The site addressed here on an mRNA interferase posed a problem of mixed chemistry. Its strands and loops presented a tryptophan and several aliphatic side chains among lysines and glutamates, so a nanobody had to cover nonpolar surface while accommodating the charges beside it. All structures and binding effects described here were predicted, not measured.

Target sequence: MVKQYQIYWVILDPTLGSEINKIRPCVVISPNESNQFLNTVLIAPITSKIRNFPMRLGVVLENKSGQICFDQIRCIDKMRLKAKIAALSINDIESVKNILKEYLVN

Starting nanobody: QVQLQESGGGLVQPGGSLRLSCAASGFTSKNVAMSWVRQAPGEGREWVSGILWFADVTDYADSVKGRFTIARDNVKNTLYLLMDSLKSDDTAVYYCAKTSLLFDDNFWGDPDSWGQGTQVTVSS

This is the structural model for those sequences.
């Protein structure tokens, strides 16, 4: 079962051309209550290209840095989730909750 | 420890076919990319084809597209390269390579494991 705060390889746009160009790491942000029953999940993509945007959260796994892009939240079909990469640490989850709170209040 | 062992190389006439194999062991994560990379005499390494181990997603260099097919066998943990319509320009040592994936979407860059290579020679 897909769970909140898990990170997956996701195919974002397989309409034409090579699927490899549209595969991105994404964190699942939708709650487990909906993840269990719906065919869709909410995700935020992760990029290795660091930019100073207000809705970005830095994350480090195995000495590699990335940013979770909360300015690019998408609803996607679960079939687009290809493989689990990792799960966020407890500290990263707390940081995600804080930034989502700020984002949704605005 | 990761081990990659290529086989199936040899001498073939132009227009011929070969199947290369790469037996892979020593890793359990499916978050890897596997690729074939070749090196002709006096040349740098050239990426030929790749496959994302966690999905049925493949890609090819333009120079081999339509002639070569990359495939995998998850039961035998083996990577294949089916080479058809071989040309003299395909003469090279062919390497199997593994890249561990995380956040980076440069799937073929900076392999962390390499095989010993197998020689393919296309000559009349």
């Amino acid at each position: 079962m897909v769970k909140q705060y898990q990170i997956y390889w996701v195919i974002l746009d397989p309409t034409l051309g090579s699927e490899i160009n549209k595969i991105r790491p994404c964190v699942v942000i939708s709650p487990n209550e909906s993840n269990q029953f719906l065919n869709t999940v909410l995700i935020a993509p992760i990029t290795s290209k660091i930019r100073n945007f207000p809705m970005r959260l830095g994350v480090v796994l195995e000495n590699k840095s990335g940013q979770i892009c909360f300015d690019q939240i998408r609803c996607i079909d679960k079939m687009r989730l290809k493989a689990k990469i990792a799960a966020l640490s407890i500290n990263d989850i707390e940081s995600v909750k804080n930034i989502l709170k700020e984002y949704l209040v605005n | 420890q990761v081990q990659l062992q290529e086989s199936g190389g040899g001498l073939v006439q132009p227009g011929g076919s070969l199947r290369l194999s790469c037996a892979a062991s020593g890793f359990t994560s499916k978050n890897v990319a596997m690729s074939w990379v070749r090196q002709a005499p006096g040349e740098g390494r050239e990426w030929v084809s790749g496959i994302l181990w966690f999905a049925d997603v493949t890609d090819y260099a333009d120079s081999v597209k339509g002639r070569f097919t990359i495939a995998r066998d998850n039961v035998k943990n083996t990577l294949y390269l089916l080479m058809d319509s071989l040309k003299s320009d395909d003469t090279a040592v062919y390497y199997c390579a593994k890249t561990s994936l995380l956040f980076d979407d440069n799937f073929w860059g900076d392999p962390d494991s390499w095989g010993q290579g197998t020689q393919v020679t296309v000559s009349s």

Numbering is sequential along each chain and follows no antibody scheme. Target residues are labelled as such, and all others belong to the binder.

## Design 1: L102H

Predicted binding worsened with L102H. In the starting design, L102 of CDR3 lay against target L61, E62, K64 and I85, whereas the histidine variant could not be placed reliably. A polar imidazole probably suited this largely aliphatic patch less well than leucine.

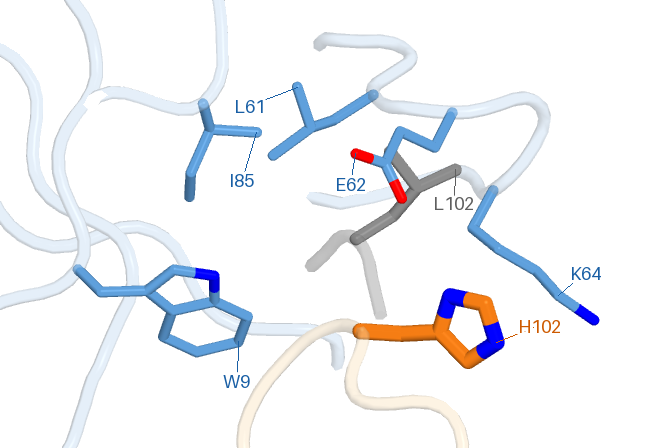
L102H beside target W9, L61, E62, K64 and I85, with the old side chain in gray, the new one in orange and target residues in blue. The close-ups each come from a single predicted structure, whose polar contacts are dashed; the discussion ignores those that don't recur across predictions.

## Design 2: F103M

The binder bearing F103M was predicted to hold the target less well than the running best, still the starting design. F103 of CDR3 rested among target P25, I46, V59, L61 and K64 to G66. Methionine gave no dependable binding geometry, suggesting that a flexible nonpolar chain could not replace the flat ring.

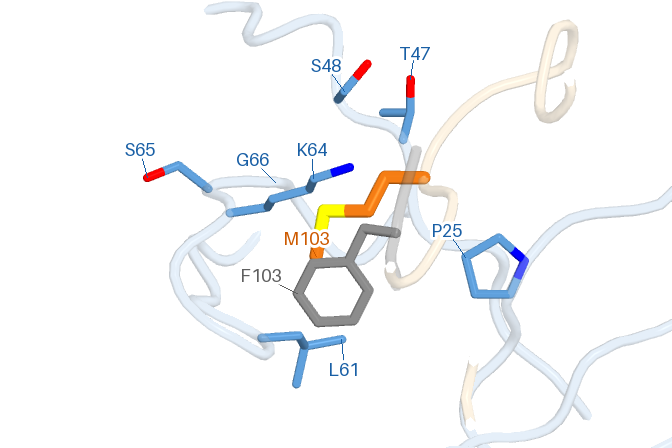
F103M with target P25, T47, S48, L61 and K64 to G66.

## Design 3: L52W

For the L52W variant, computed affinity declined. L52 of CDR2 touched target I20 and I23, and with tryptophan the binder's position became uncertain. The indole may have been too bulky to sit against these isoleucines.

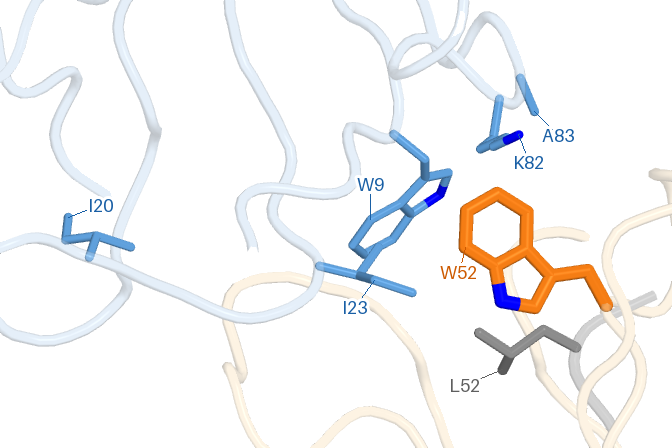
L52W with target W9, I20, I23, K82 and A83.

## Design 4: N31S and F103S

Computed against the running best, N31S with F103S was strongly negative for binding. N31 of CDR1 had hydrogen-bonded to target W9, and F103 had covered the patch around target I46 and L61. No convincing complex emerged. The serines were plausibly too short for these roles, although their effects could not be separated.

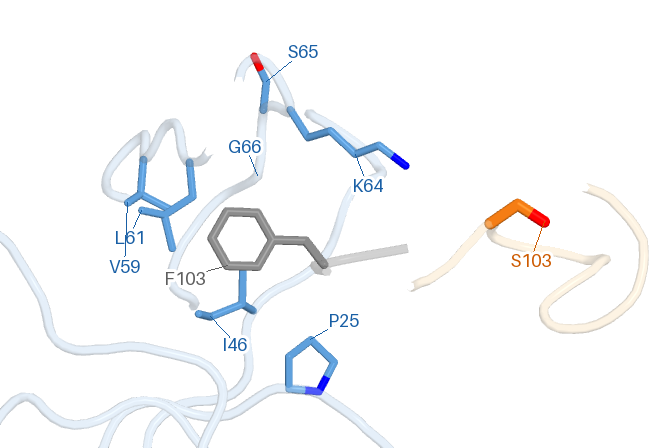
F103S, with the variant laid onto the earlier design's pose, near target P25, I46, V59, L61 and K64 to G66.

## Design 5: S100Y and L102I

Together, S100Y and L102I pushed predicted binding upward. In CDR3, S100 had lacked a persistent partner, whereas Y100 lay against target E62, hydrogen-bonded to it and formed a backbone hydrogen bond with target K64. I102 retained target L61 and K64 but relinquished target E62 and I85. Elsewhere, N31 reached target I85 and D104 formed a salt bridge with target K64. The added contacts may explain the gain, but neither change could be credited alone. Both entered the running best.

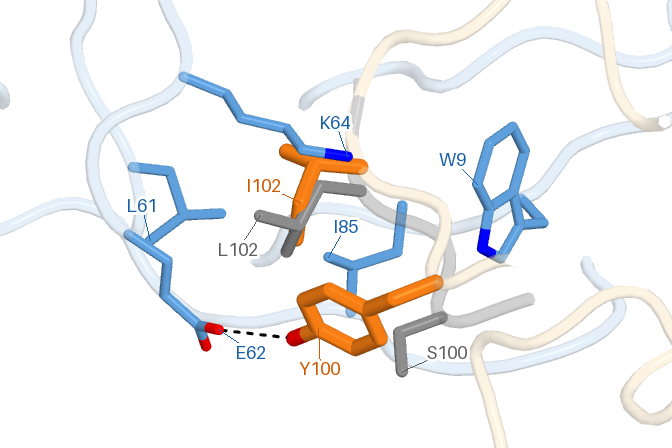
S100Y and L102I with target W9, L61, E62, K64 and I85.

## Design 6: D104S

The D104S variant was expected to bind more strongly than the running best. Serine at this CDR3 position gave up the salt bridge to target K64 and found no lasting replacement. Meanwhile, N31 and I102 settled against target W9, and Y100 against target K64. Contacts lapsed between N31 and target I85, V57 and target I23, and I102 and target K64. An exposed salt bridge often barely repays the cost of desolvation, so the new packing around the tryptophan may have been worth more. D104S was carried forward.

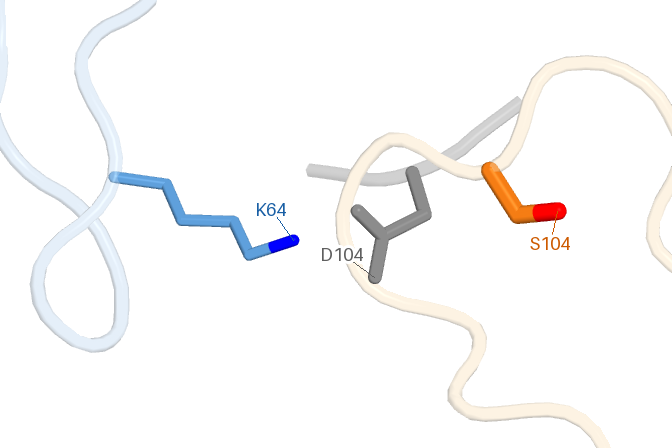
D104S beside target K64.

## Design 7: V57N

Modelled binding held with V57N. Valine and asparagine at this CDR2 position both touched target I20, suggesting that the contact did not require a nonpolar side chain. The change was not retained.

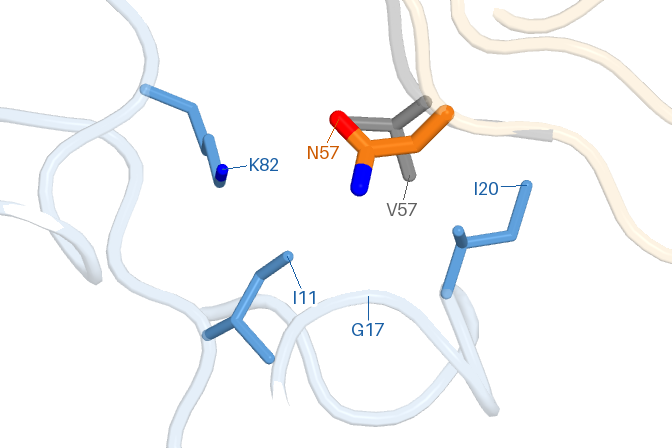
V57N with target I11, G17, I20 and K82.

## Design 8: Y100T

The binder bearing Y100T was predicted to adhere less well than the running best. Y100 had leaned on target K64, while threonine made no sustained contact. N31 and I102 both lost their packing against target W9, and I102 also left target I85. New contacts from N31 to target I85 and the target K84 backbone, and from F54 to target K82, apparently did not compensate.

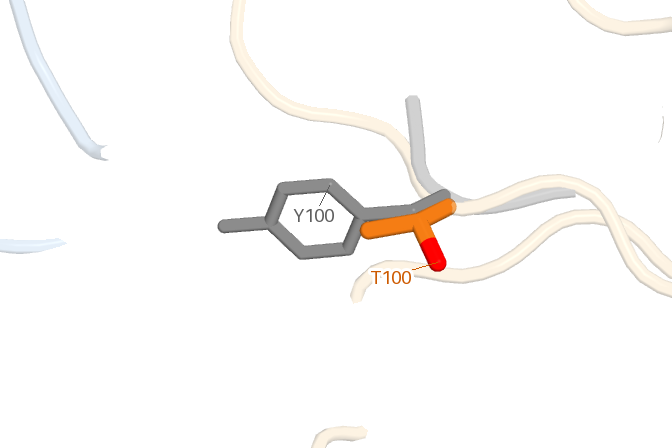
Y100T, with the old binder laid onto the new pose and no target residue close enough to draw.

## Design 9: F54P

For the F54P variant, predicted affinity fell sharply. F54 of CDR2 had covered target W9 and A83, and the proline variant had no well-defined placement. Proline removes the aromatic surface and constrains the backbone, either of which could have caused the loss.

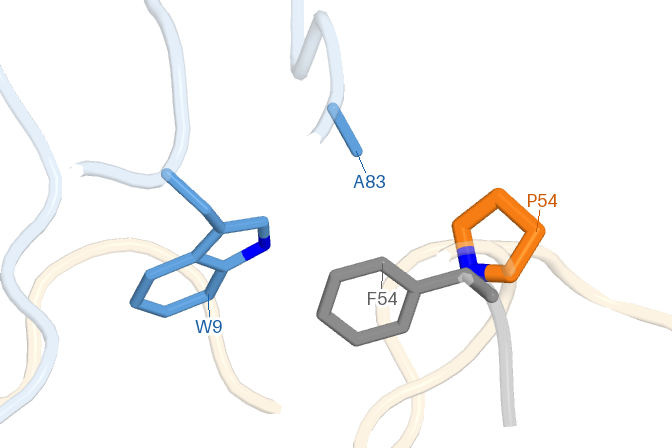
F54P with target W9 and A83.

## Design 10: Y100S

Computed against the running best, Y100S was positive for binding. The restored serine only grazed target K64, where tyrosine had rested. However, S29 and N31 of CDR1 gained hydrogen bonds to target E62 and I102 regained target K64, while F107 lost target N21. Serine may have let CDR1 approach the glutamate, although smaller size alone was no explanation, since threonine had fared worse than tyrosine. Y100S was kept, alongside L102I and D104S.

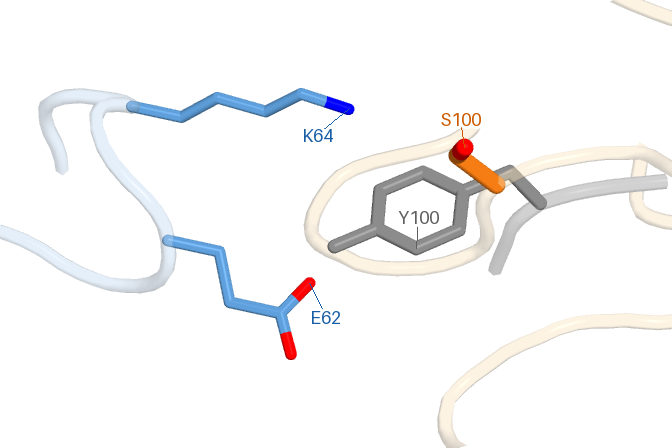
Y100S with target E62 and K64.

## Design 11: V57N

On this background, V57N left predicted binding essentially unmoved. Valine had only brushed target E19 and I20. Asparagine met target I20 more fully, while F103 lost contact with target P25. The running best kept valine.

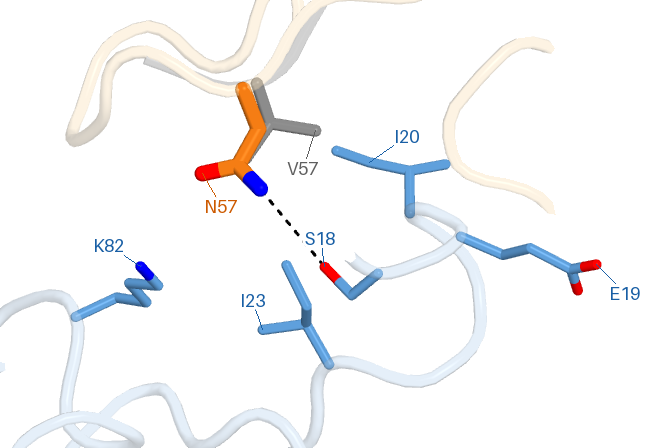
V57N with target S18, E19, I20, I23 and K82.

## Design 12: N31D

The N31D variant was expected to bind far more weakly than the running best. N31 had hydrogen-bonded to target W9 and E62 and rested against target W9 and I85. Aspartate preserved the tryptophan contacts but placed a negative charge beside target E62, and F107 also lost target W9. Replacing a hydrogen-bond donor with a repelling carboxylate of similar shape was the likely cause.

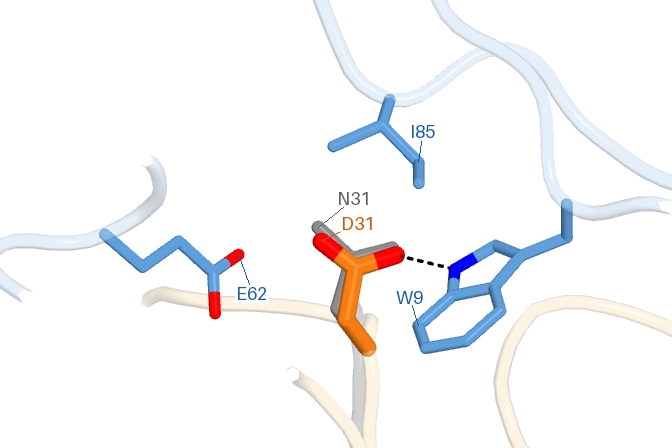
N31D with target W9, E62 and I85.

## Design 13: S29W and F54M

Predicted binding worsened greatly with S29W and F54M. S29 had hydrogen-bonded to target E62, and F54 had lain against target W9 and A83. The variant could not be positioned with confidence. Loss of the hydroxyl, added bulk in CDR1 or loss of the CDR2 ring could each have contributed.

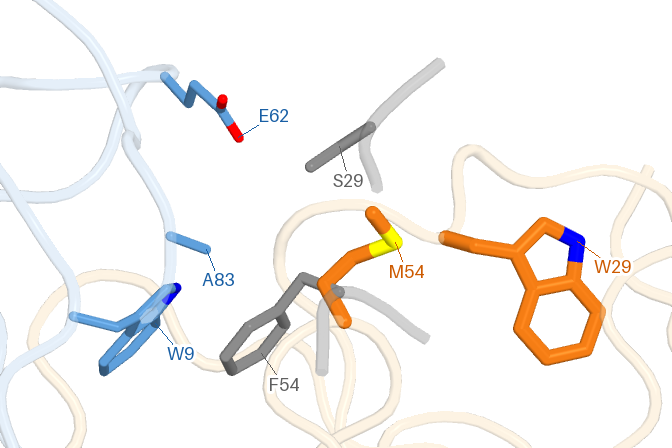
S29W and F54M with target W9, E62 and A83.

## Design 14: F107V

The binder bearing F107V was modelled to hold the target about as well as the running best. F107 of CDR3 spanned target W9, I20 and I23, whereas valine reached only target I20. The ring's additional contacts therefore seemed to contribute little. The change was not carried forward.

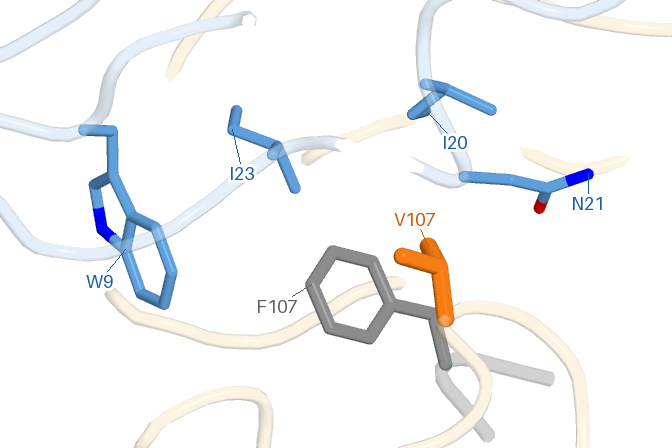
F107V with target W9, I20, N21 and I23.

## Design 15: N31D and F107Y

For the variant combining N31D and F107Y, computed affinity declined steeply. D31 retained target W9 but again brought a like charge to target E62 in place of a hydrogen bond. Y107 left target W9 and I20, lying against target K22 and I23 and hydrogen-bonding to the latter's backbone. K30 gained a hydrogen bond to the backbone of target K84, and F103 lost target P25. Because N31D alone had produced a large predicted loss, it was probably sufficient here, leaving the effect of F107Y unresolved.

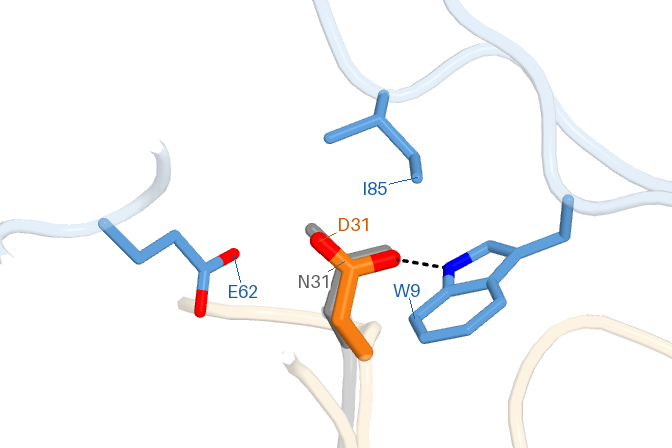
N31D beside target W9, E62 and I85.

## Design 16: S29R

Computed against the running best, S29R was strongly negative for binding. The serine's hydrogen bond to target E62 disappeared, and arginine found no stable partner despite its complementary charge. Its long side chain presumably could not engage the glutamate from a position suited to a short hydroxyl.

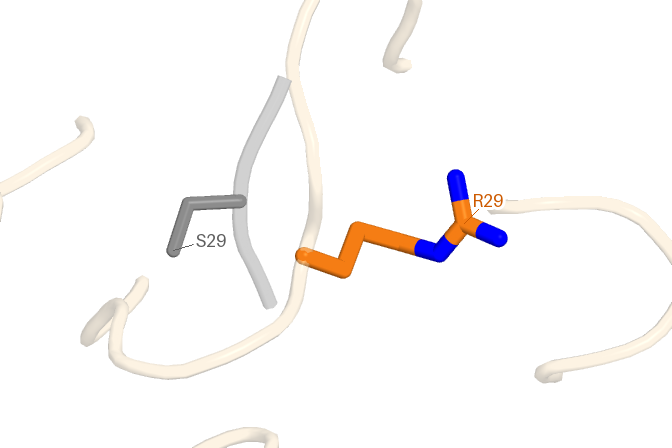
S29R, with the old binder laid onto the new pose and no target residue near enough to draw.

## Design 17: N31V

N31V drove predicted binding far downward. Asparagine had engaged target W9, E62 and I85, whereas valine yielded no trustworthy arrangement of the complex. Valine carries no charge but cannot form side-chain hydrogen bonds, which suggested that the amide itself mattered.

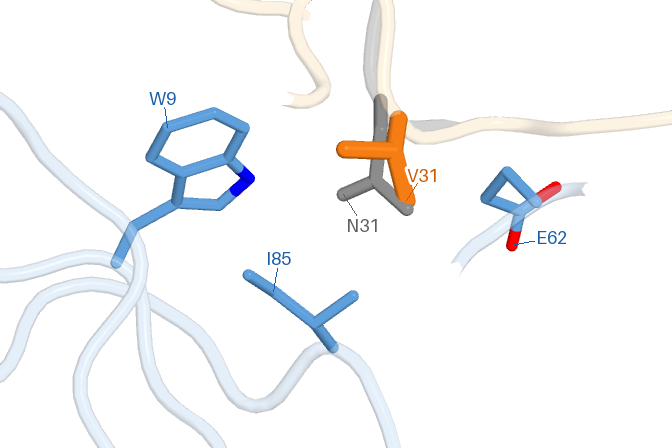
N31V with target W9, E62 and I85.

## Design 18: F103W

The F103W variant was expected to bind much more weakly than the running best. F103 had nestled among target P25, I46 to S48, L61 and K64 to G66, and tryptophan left the binding mode unresolved. The indole probably exceeded the available space. Together with the methionine result, this pointed to a preference for phenylalanine's particular size and shape.

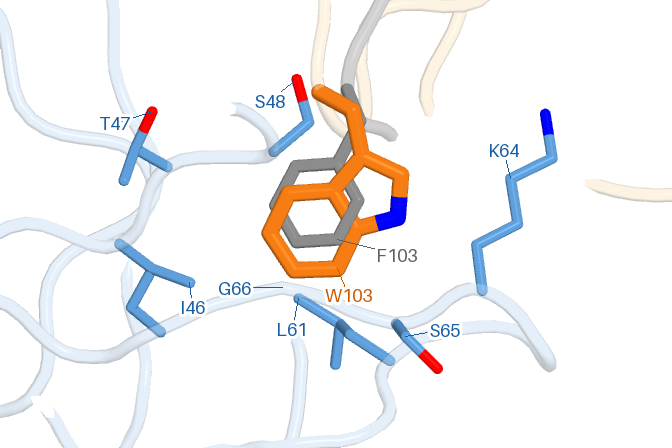
F103W with target I46 to S48, L61 and K64 to G66.

## Design 19: V57L

Predicted binding held with V57L. Leucine rested on target I20, where valine had only skimmed target E19 and I20. As with asparagine, fuller contact brought no evident benefit, consistent with a peripheral position. Valine was retained.

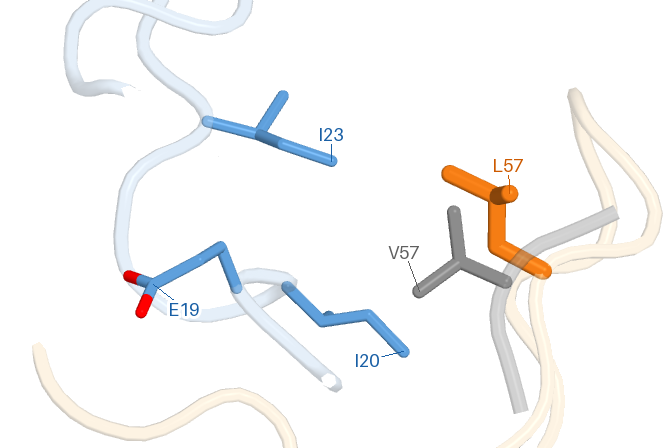
V57L with target E19, I20 and I23.

## The resulting binder and the target's preferences

The best overall was design 10, which differed from the start only by L102I and D104S. It was predicted to bind far better than the starting nanobody, and its interface was modelled with moderate confidence.

Final sequence: QVQLQESGGGLVQPGGSLRLSCAASGFTSKNVAMSWVRQAPGEGREWVSGILWFADVTDYADSVKGRFTIARDNVKNTLYLLMDSLKSDDTAVYYCAKTSLIFSDNFWGDPDSWGQGTQVTVSS

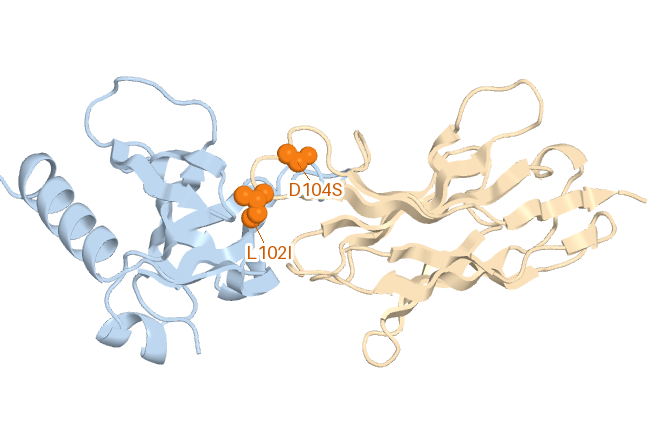
The whole final complex, with the target in pale blue, the binder in pale orange and the side chains changed by L102I and D104S as orange spheres.

The predictions favored a closely fitted nonpolar core. F103 occupied the patch around target I46, L61 and K64 to G66, with an aliphatic residue at 102 against target W9, L61 and I85. F54 covered target W9 and A83, and L52 met target I20. L101 and W108 also touched target W9 and I20, respectively, but were never varied. Beside this core, target E62 was best served by the short, neutral hydrogen-bond donors S29 and N31. Serine was preferred at 100 and 104, despite making little direct contact, while 57 tolerated asparagine or leucine and 107 tolerated valine.

The predictions disfavored an acid or valine at 31, arginine at 29, histidine at 102, threonine at 100, proline at 54, methionine at 103, and tryptophan at 52 or 103. Overall, they favored side chains matched to the site in size and hydrogen bonding over those that simply added bulk or charge.